The binder covers a mostly helical surface, bordered by loops and a stretch of strand, on an EthD domain-containing protein from Pseudomonadota. All structures and outcomes here come from a computational model, so they are plausible predictions that no measurement has verified.

Target sequence: MAFKSIALLKKKPGLTRQQFIDYYENNHAPLIVRLTPGIKAYHRNFIDWNGAFEAADGSETNFDCVTEVWFEDRAAYDKAMAVLTSPDVAQAIADDEENVFDRSKTRMFVVDETKSPIG

Starting binder, 90 residues: MNFAPLSFLDFAIIMLLERMRERGAYDERIRERKDALRRGEVTPEEMKEVLRIILADLDAHPDEEDPEARRIMVENLRALLDMIEREQQQ

The predicted pose of the binder on its target:
């Protein structure tokens, strides 16, 4: 049974949407792949806000990208998280995040993914 | 403060604290520290407290985690605790 996590990432203030996409795809994503063992799939979904529903209260949206990461199972996920507790690995990732995200807005969580049978 | 929130490290720590809750190791200190981590502001003393709590739980429940992952976590969390202590002495 695949194990899936999701991250909600806010673009760093001052970046255009295209600068955000370019950095994430060309720098951050390759770094994550190099440092994180056991990734089965890794998808970034950059939000197209044209026509999206916006909050009536004028509140700022807290993310610009929905990132999905899959692992083979919970054991593979646990090993990946164990590697991320290494101070050197964690620091390398945090340093790169400062170039691309507003880290105060990051949300990350594990999900129970379900699917409809589609022919 | 030597520790800015690290998104993956903070996530791993929160996950370990939540696993402690799931097996009935609930404590008000655990709830307070999870909330502080989610806010992205944790002092060196608070981080040391969290690390000690997690290390004690891992030691008390050696069969709850994948053995290789557990060994790596214990090693890395102890190294982090030692690093915080050394930096505070400077």
């Amino acid at each position: 049974m695949a194990f899936k996590s999701i991250a909600l990432l806010k673009k760093k203030p001052g970046l255009t949407r295209q600068q955000f996409i370019d950095y994430y795809e060309n720098n951050h994503a390759p770094l994550i792949v190099r440092l994180t063992p056991g990734i089965k799939a890794y998808h970034r979904n950059f939000i197209d806000w044209n026509g999206a529903f916006e909050a009536a209260d004028g509140s700022e949206t807290n993310f610009d990208c929905v990132t999905e990461v899959w692992f083979e199972d919970r054991a593979a996920y646990d090993k990946a998280m164990a590697v991320l507790t290494s101070p050197d690995v964690a620091q390398a990732i945090a340093d790169d995040e400062e170039n691309v995200f507003d880290r105060s807005k990051t949300r990350m969580f594990v999900v129970d993914e379900t699917k409809s049978p589609i022919g | 403060m030597n520790f800015a929130p690290l998104s993956f490290l903070d996530f791993a720590i929160i996950m370990l604290l939540e696993r402690m809750r799931e097996r009935g190791a609930y404590d008000e200190r655990i709830r307070e520290r999870k909330d502080a981590l989610r806010r992205g502001e944790v002092t060196p003393e608070e981080m040391k407290e969290v690390l000690r709590i997690i290390l004690a739980d891992l030691d008390a429940h050696p069969d709850e985690e994948d053995p290789e992952a557990r060994r790596i976590m214990v090693e890395n969390l102890r190294a982090l605790l030692d690093m915080i202590e050394r930096e505070q002495q400077q």

The starting binder meets the target mainly through helices 1 and 4. Each variant is made from the running best and compared with it.

Should I expect M73Q to boost binding? Yes, a boost is likely. In the binder's helix 4, Met73 rests against the target's Ala82. Glutamine keeps that contact and adds a hydrogen bond to the target's Thr85, which a methionine side chain is poorly equipped to make. The binder's Glu22 also gains a salt bridge to the target's Arg74. These gains seem to outweigh some lost packing along helix 1, and M73Q enters the running best.

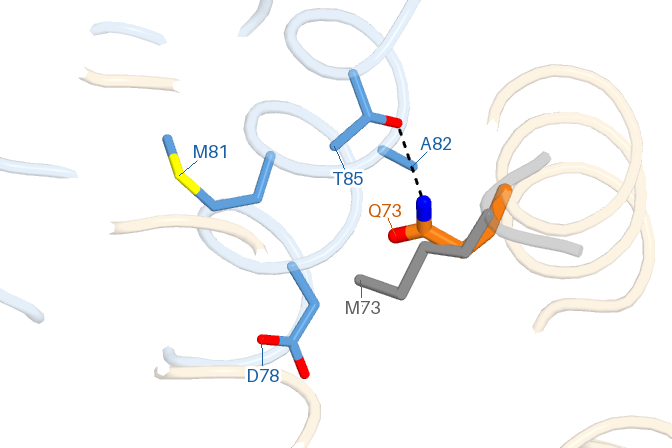
M73Q near the target's Asp78, Met81, Ala82 and Thr85, with the old side chain in gray, the new one in orange and target residues in blue. Here and below, any dashes link polar atoms that lie close in one sampled model; a bond that most other predictions lack is treated as absent in the text.

How would binding shift if the binder took on A69V? It would probably not shift. Ala69, in helix 4, touches the target's Lys79, and valine reaches Asp78 as well. Extra hydrocarbon against these charged side chains apparently earns little, so the running best keeps alanine.

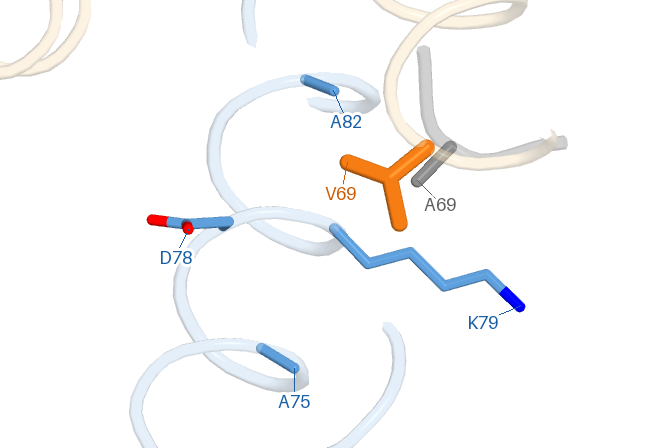
A69V near the target's Ala75, Asp78, Lys79 and Ala82.

Is the variant with S7P and M15Q an improvement over the running best? Yes, it is a predicted improvement. Ser7, at the start of helix 1, only grazes the target, whereas proline settles against the target's Arg103 and Thr106. Proline is often comfortable in a helix's first turn. Further along, Gln15 keeps methionine's contact with the target's Tyr77 and exchanges Val110 for Met81. Either edit could be responsible, and both are carried forward.

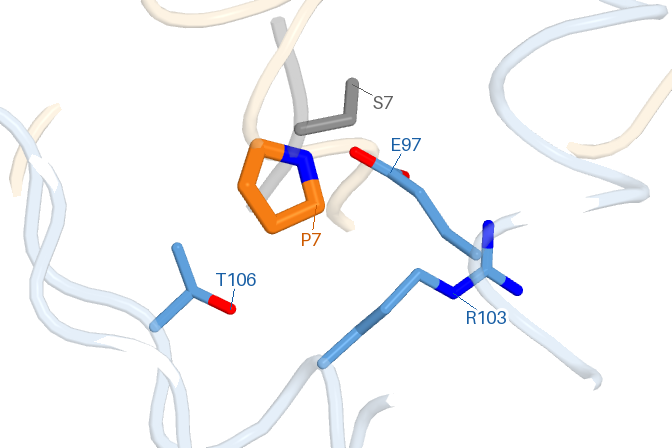
S7P near the target's Glu97, Arg103 and Thr106.

In which direction does L16I shift affinity for the target? Downward; affinity likely drops. Leu16, in helix 1, lies against the target's Met81, while isoleucine loses that contact and merely brushes Thr85. The binder's Gln73 also loses its hydrogen bond. Branching close to the backbone may give isoleucine the wrong reach here, and leucine stays.

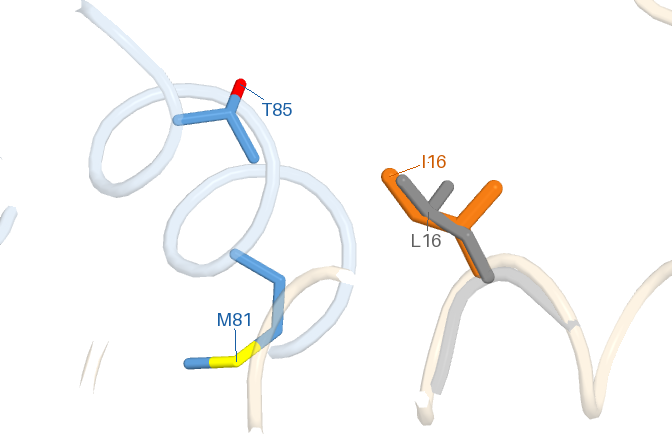
L16I near the target's Met81 and Thr85.

Is the combined effect of V42I, D59E, Q73A and A79K on affinity enhancing, neutral or detrimental? It is predicted to be enhancing. Binder positions 42, in a loop, and 59, in helix 3, have no lasting target contact before or after. In helix 4, Lys79 touches the target's Pro87 as alanine did, and Ala73 gives up glutamine's hydrogen bond and most of its packing.

These local changes do not explain the gain. Elsewhere, however, the binder's Phe8 picks up the target's Glu97 and Met108, and its Phe11 picks up Met81, so helix 1 may be seated better. All four edits join the running best, with none credited individually.

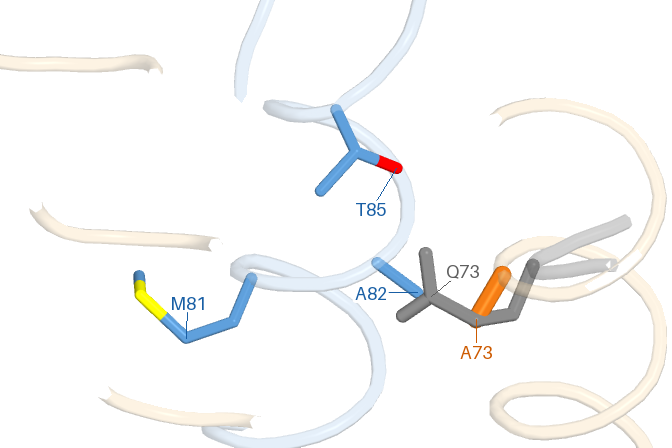
Q73A near the target's Met81, Ala82 and Thr85.

Should I expect F8V and A12G to boost binding? No, expect a steep decline. Phe8, in helix 1, spans the target's Ile32, Leu84, Ile93, Glu97 and Met108, a largely hydrophobic patch of which valine reaches only Leu84 and Ile93. A turn later, glycine gives up Ala12's packing against the target's Met81 and Leu84. The pair probably leaves the interface underfilled, and glycine may also loosen the helix. Neither is kept.

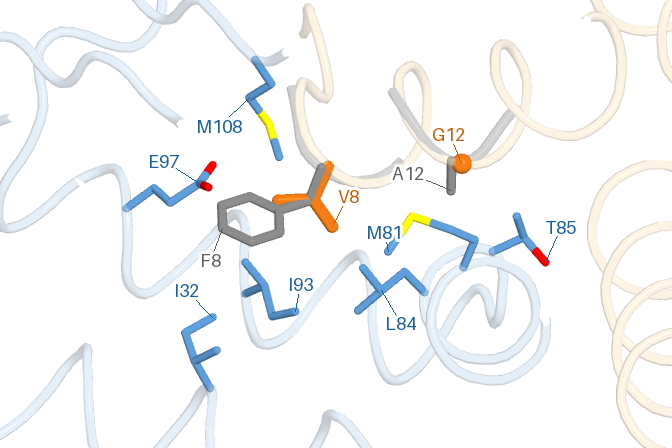
F8V and A12G near the target's Ile32, Met81, Leu84, Thr85, Ile93, Glu97 and Met108.

How would binding shift if the binder took on L9I and E22G? It would likely weaken sharply. Leu9 touches the target's Thr85 and Ala90, but isoleucine holds only Ala90. Glycine at position 22 removes the salt bridge to the target's Arg74. Helix 1 thus loses contacts toward both ends, either of which could matter, and the variant is set aside.

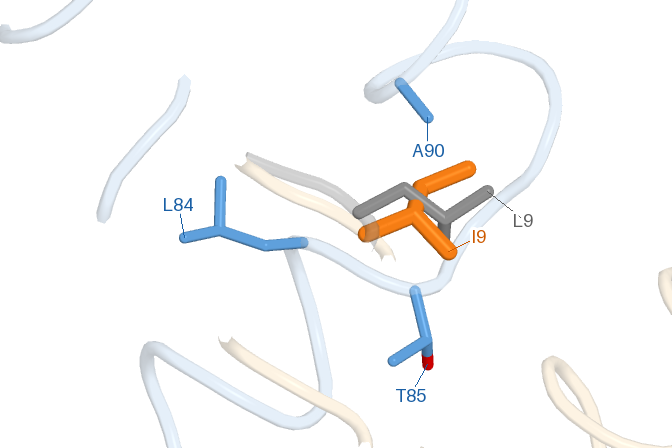
L9I near the target's Leu84, Thr85 and Ala90.

Is the variant with K34Y and A73M an improvement over the running best? No, it is predicted to be a large step backward. Position 34, in helix 2, stays clear of the target. Met73 restores packing on the target's Ala82, yet the binder's Phe11, Ala12 and Gln15 lose interactions with the target's Met81, Leu84 and Tyr77, respectively. Bulk at position 73 may disturb helix 1, although an indirect effect of the tyrosine is also possible. Both edits are dropped.

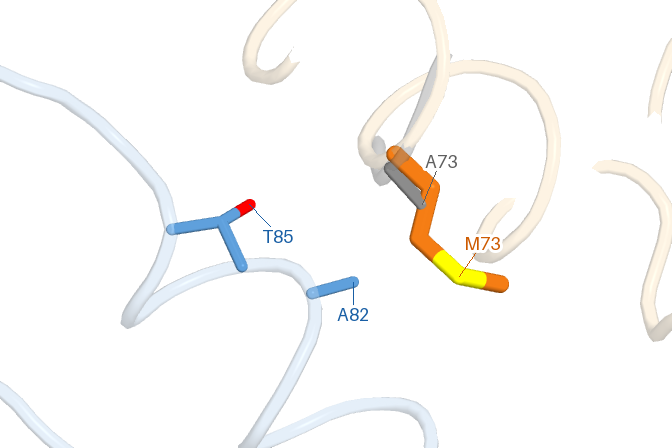
A73M near the target's Ala82 and Thr85.

In which direction do A73E and N76H shift affinity? Downward; affinity likely drops a long way. In helix 4, Glu73 reaches the target's Ala82. His76 keeps asparagine's hydrogen bond to the Ala82 backbone and its contact with the target's Ser86, but loses Thr85. Again the binder's Ala12 leaves the target's Leu84, and its Gln15 loses the hydrogen bond to Tyr77. The larger side chains may crowd this region, and the running best stands.

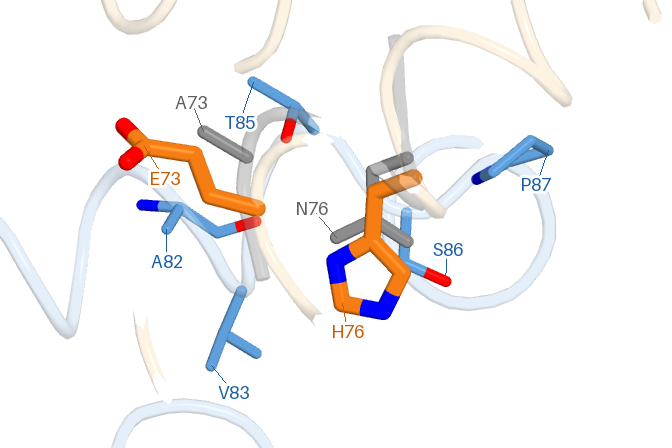
N76H and A73E near the target's Ala82, Val83, Thr85, Ser86 and Pro87.

Is the effect of M83L on affinity enhancing, neutral or detrimental? It is neutral in the model. Late in helix 4, methionine and leucine both lean on the target's Pro87, and no other contact changes. Either hydrophobic side chain seems adequate, and methionine remains.

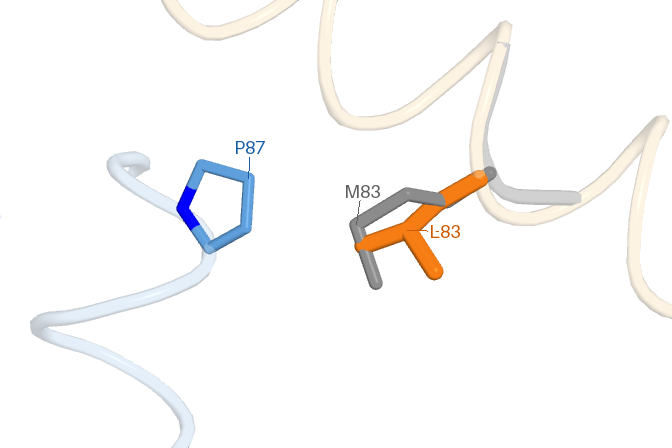
M83L beside the target's Pro87.

Should I expect P7A and F8Y to boost binding? No, expect a decline. At the start of helix 1, Ala7 keeps proline's contact with the target's Thr106 but loses Arg103. Tyr8 touches the same residues as phenylalanine, while bringing a hydroxyl into mostly nonpolar surroundings. The lost packing or an unsatisfied hydroxyl could account for the result, and neither edit is retained.

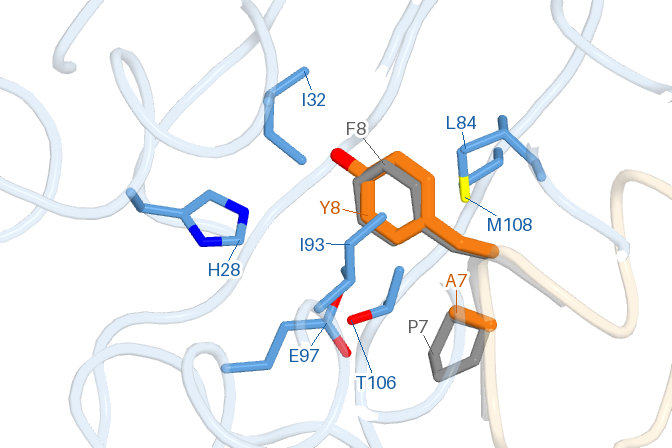
F8Y and P7A near the target's His28, Ile32, Leu84, Ile93, Glu97, Thr106 and Met108.

How would binding shift if the binder took on L6F and D10N? It would probably strengthen. In the loop before helix 1, Leu6 only skims the target's Ala94 and Arg103, whereas phenylalanine lies across Ala90, Gln91 and Ala94. Small alanines plausibly leave room for a flat ring. The backbone of the binder's Pro5 also gains a hydrogen bond to the target's Arg103. Position 10, in helix 1, makes no lasting contact either way, though losing its charge could contribute. Both edits enter the running best.

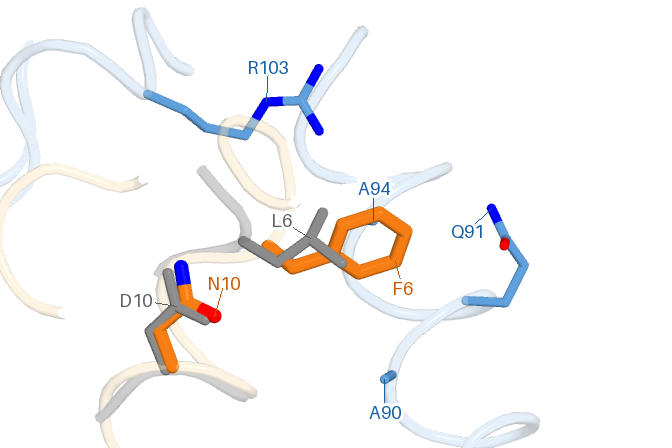
L6F and D10N near the target's Ala90, Gln91, Ala94 and Arg103.

Is the F11I variant an improvement over the running best? No, it is a predicted step backward. From helix 1, Phe11 bridges the target's helical Met81 and the strand residues Met108 and Phe109. Isoleucine reaches only Met108, and the binder's Phe6, Leu9 and Ala12 lose contacts too. This lone edit suggests that the ring's reach matters, and phenylalanine stays.

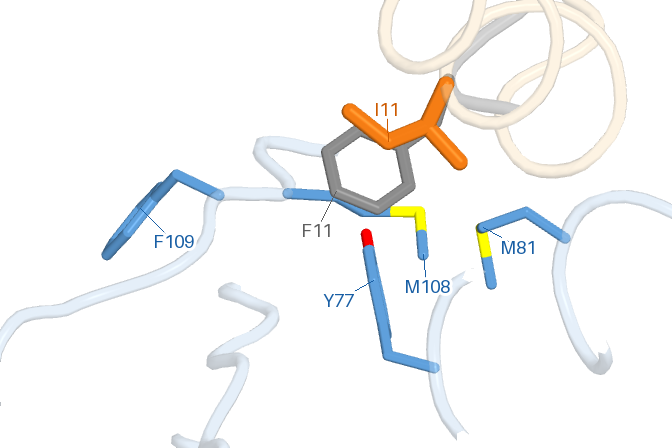
F11I near the target's Tyr77, Met81, Met108 and Phe109.

In which direction do A73D and L80I shift affinity? Downward; affinity likely falls steeply. Helix 4 actually gains contacts: Asp73 meets the target's Ala82, and Ile80 adds Thr85 to leucine's contact with Pro87. But the binder's Phe8, Ala12 and Gln15 lose interactions with the target's Ile32, Leu84 and Tyr77. The gains appear to come at the expense of helix 1, and the variant is discarded.

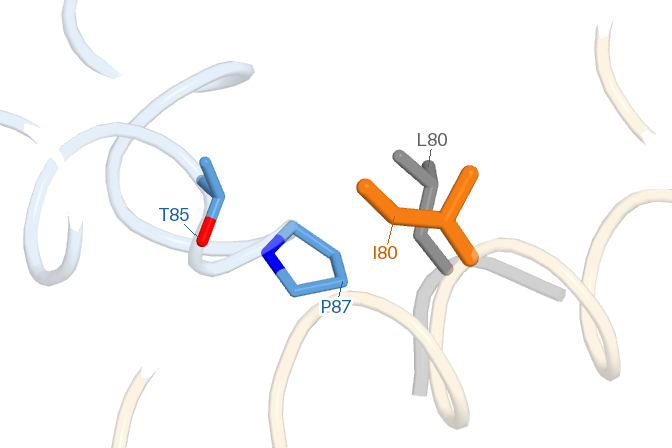
L80I near the target's Thr85 and Pro87.

Is the combined effect of P5K, L9V, A73L and N76T on affinity enhancing, neutral or detrimental? It is predicted to be detrimental. In the opening loop, Lys5 keeps the backbone hydrogen bond to the target's Arg103 and adds packing there. In helix 4, Leu73 meets the target's Ala82, while Thr76 keeps the bond to that residue's backbone and trades packing on Thr85 for a hydrogen bond.

In helix 1, however, Val9 falls short of leucine's hold on the target's Thr85 and Ala90, and the binder's Phe8, Ala12 and Gln15 all lose packing. Those losses may dominate, and none of the edits is kept.

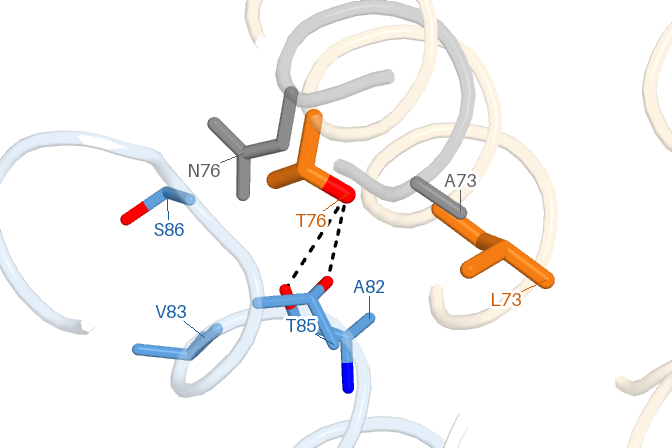
N76T and A73L near the target's Ala82, Val83, Thr85 and Ser86.

Should I expect P7L, F11P, Q15A and A69G to boost binding? No, expect a large decline. In helix 1, Leu7 keeps the target's Arg103 but loses Thr106, Pro11 surrenders nearly all of phenylalanine's packing, and Ala15 loses Tyr77, hydrogen bond included. In helix 4, Gly69 gives up alanine's packing on the target's Asp78 and Lys79. Proline beyond the first turn may also distort helix 1. The blame cannot be apportioned, and the running best is unchanged.

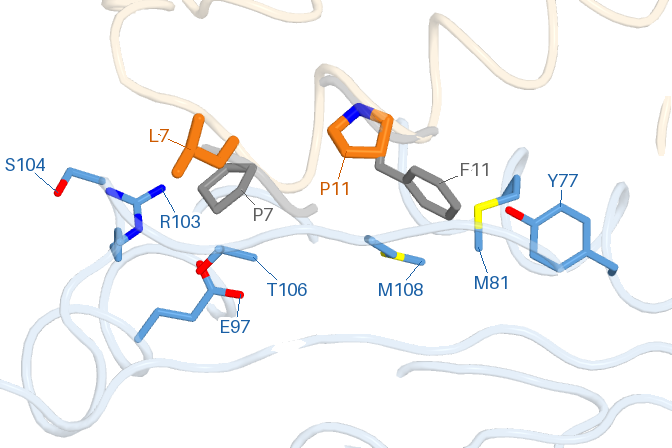
P7L and F11P near the target's Tyr77, Met81, Glu97, Arg103, Thr106 and Met108.

How would binding shift if the binder took on L9F and I72A? It would likely weaken greatly. In helix 1, Phe9 touches the target's Thr85 and Ala90 just as leucine does. In helix 4, Ile72 covers the target's Lys79, Ala82 and Val83, whereas alanine scarcely reaches Ala82. That lost cover is the more visible explanation, though the ring may also fit poorly. Both edits are left behind.

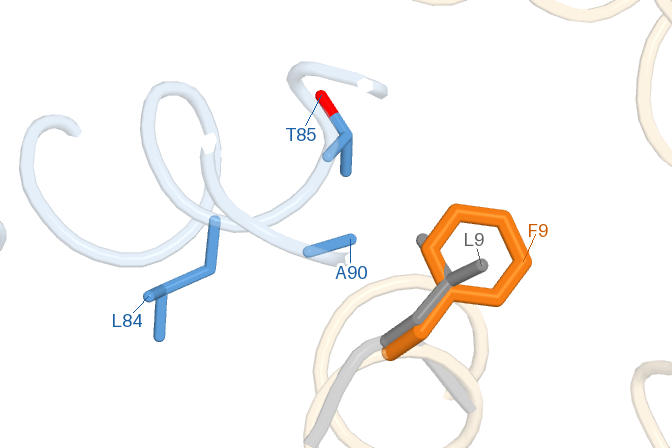
L9F near the target's Leu84, Thr85 and Ala90.

Is the variant with P7W, F8R, K79I and L80V an improvement over the running best? No, the model makes it a step backward. In helix 1, Trp7 adds packing on the target's Glu97 and Met108 and a hydrogen bond to Glu97. Arg8 forms a salt bridge with Glu97 and a hydrogen bond to the target's His28, but loses Met108. In helix 4, Ile79 and Val80 both keep contact with the target's Pro87.

Meanwhile, the binder's Leu9 and Phe11 lose the target's Ala90 and Phe109. The new polar bonds may not repay those losses and the cost of placing a charge among isoleucines, and the variant is not adopted.

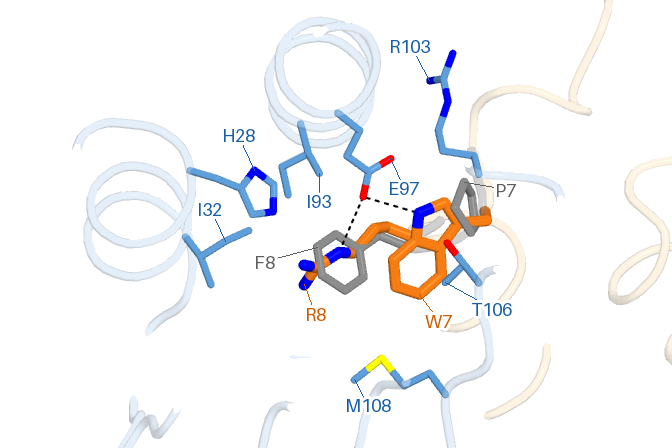
F8R and P7W near the target's His28, Ile32, Ile93, Glu97, Arg103, Thr106 and Met108.

The best design overall carries L6F, S7P, D10N, M15Q, V42I, D59E, M73A and A79K. It is predicted to bind far better than the starting design, with a confidently modelled interface.

Final binder: MNFAPFPFLNFAIIQLLERMRERGAYDERIRERKDALRRGEITPEEMKEVLRIILADLEAHPDEEDPEARRIAVENLRKLLDMIEREQQQ

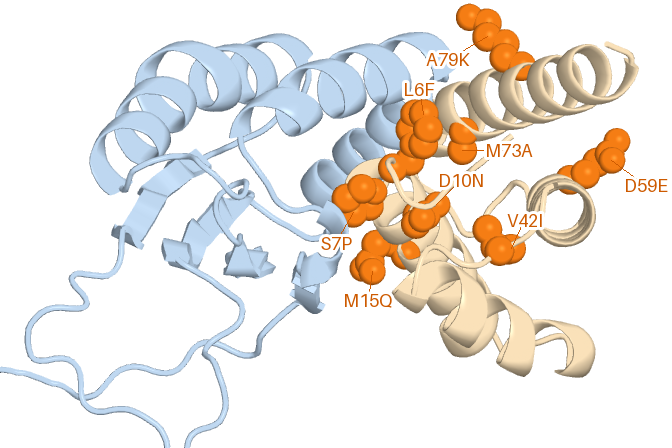
The final complex, with the target in pale blue, the binder in pale orange and side chains that differ from the start as orange spheres.

For this target, the predictions favor a well-packed, largely hydrophobic face on and just before helix 1. Phenylalanine suits binder position 6 over the target's Ala90 and Ala94, position 8 against Ile32, Ile93 and Met108, and position 11 between Met81 and Phe109. Pro7, Leu9, Ala12 and Leu16 complete the preferred arrangement. Further along, the binder's Gln15 hydrogen-bonds to the target's Tyr77, and its Arg19 and Glu22 pair with the target's Asp78 and Arg74.

On helix 4, the predictions favor a substantial hydrophobic side chain at 72, a small one at 73, and a compact hydrogen-bonding residue such as asparagine at 76 for the target's Ala82 backbone. Position 69 accepts alanine or valine, and position 83 methionine or leucine. The predictions disfavor shrinking the aromatic anchors, introducing glycine or mid-helix proline at the interface, and adding contacts that cost helix 1 its packing. Much of this comes from edits made in combination, so the clearest single-position evidence is for Phe11 and Leu16, each over isoleucine.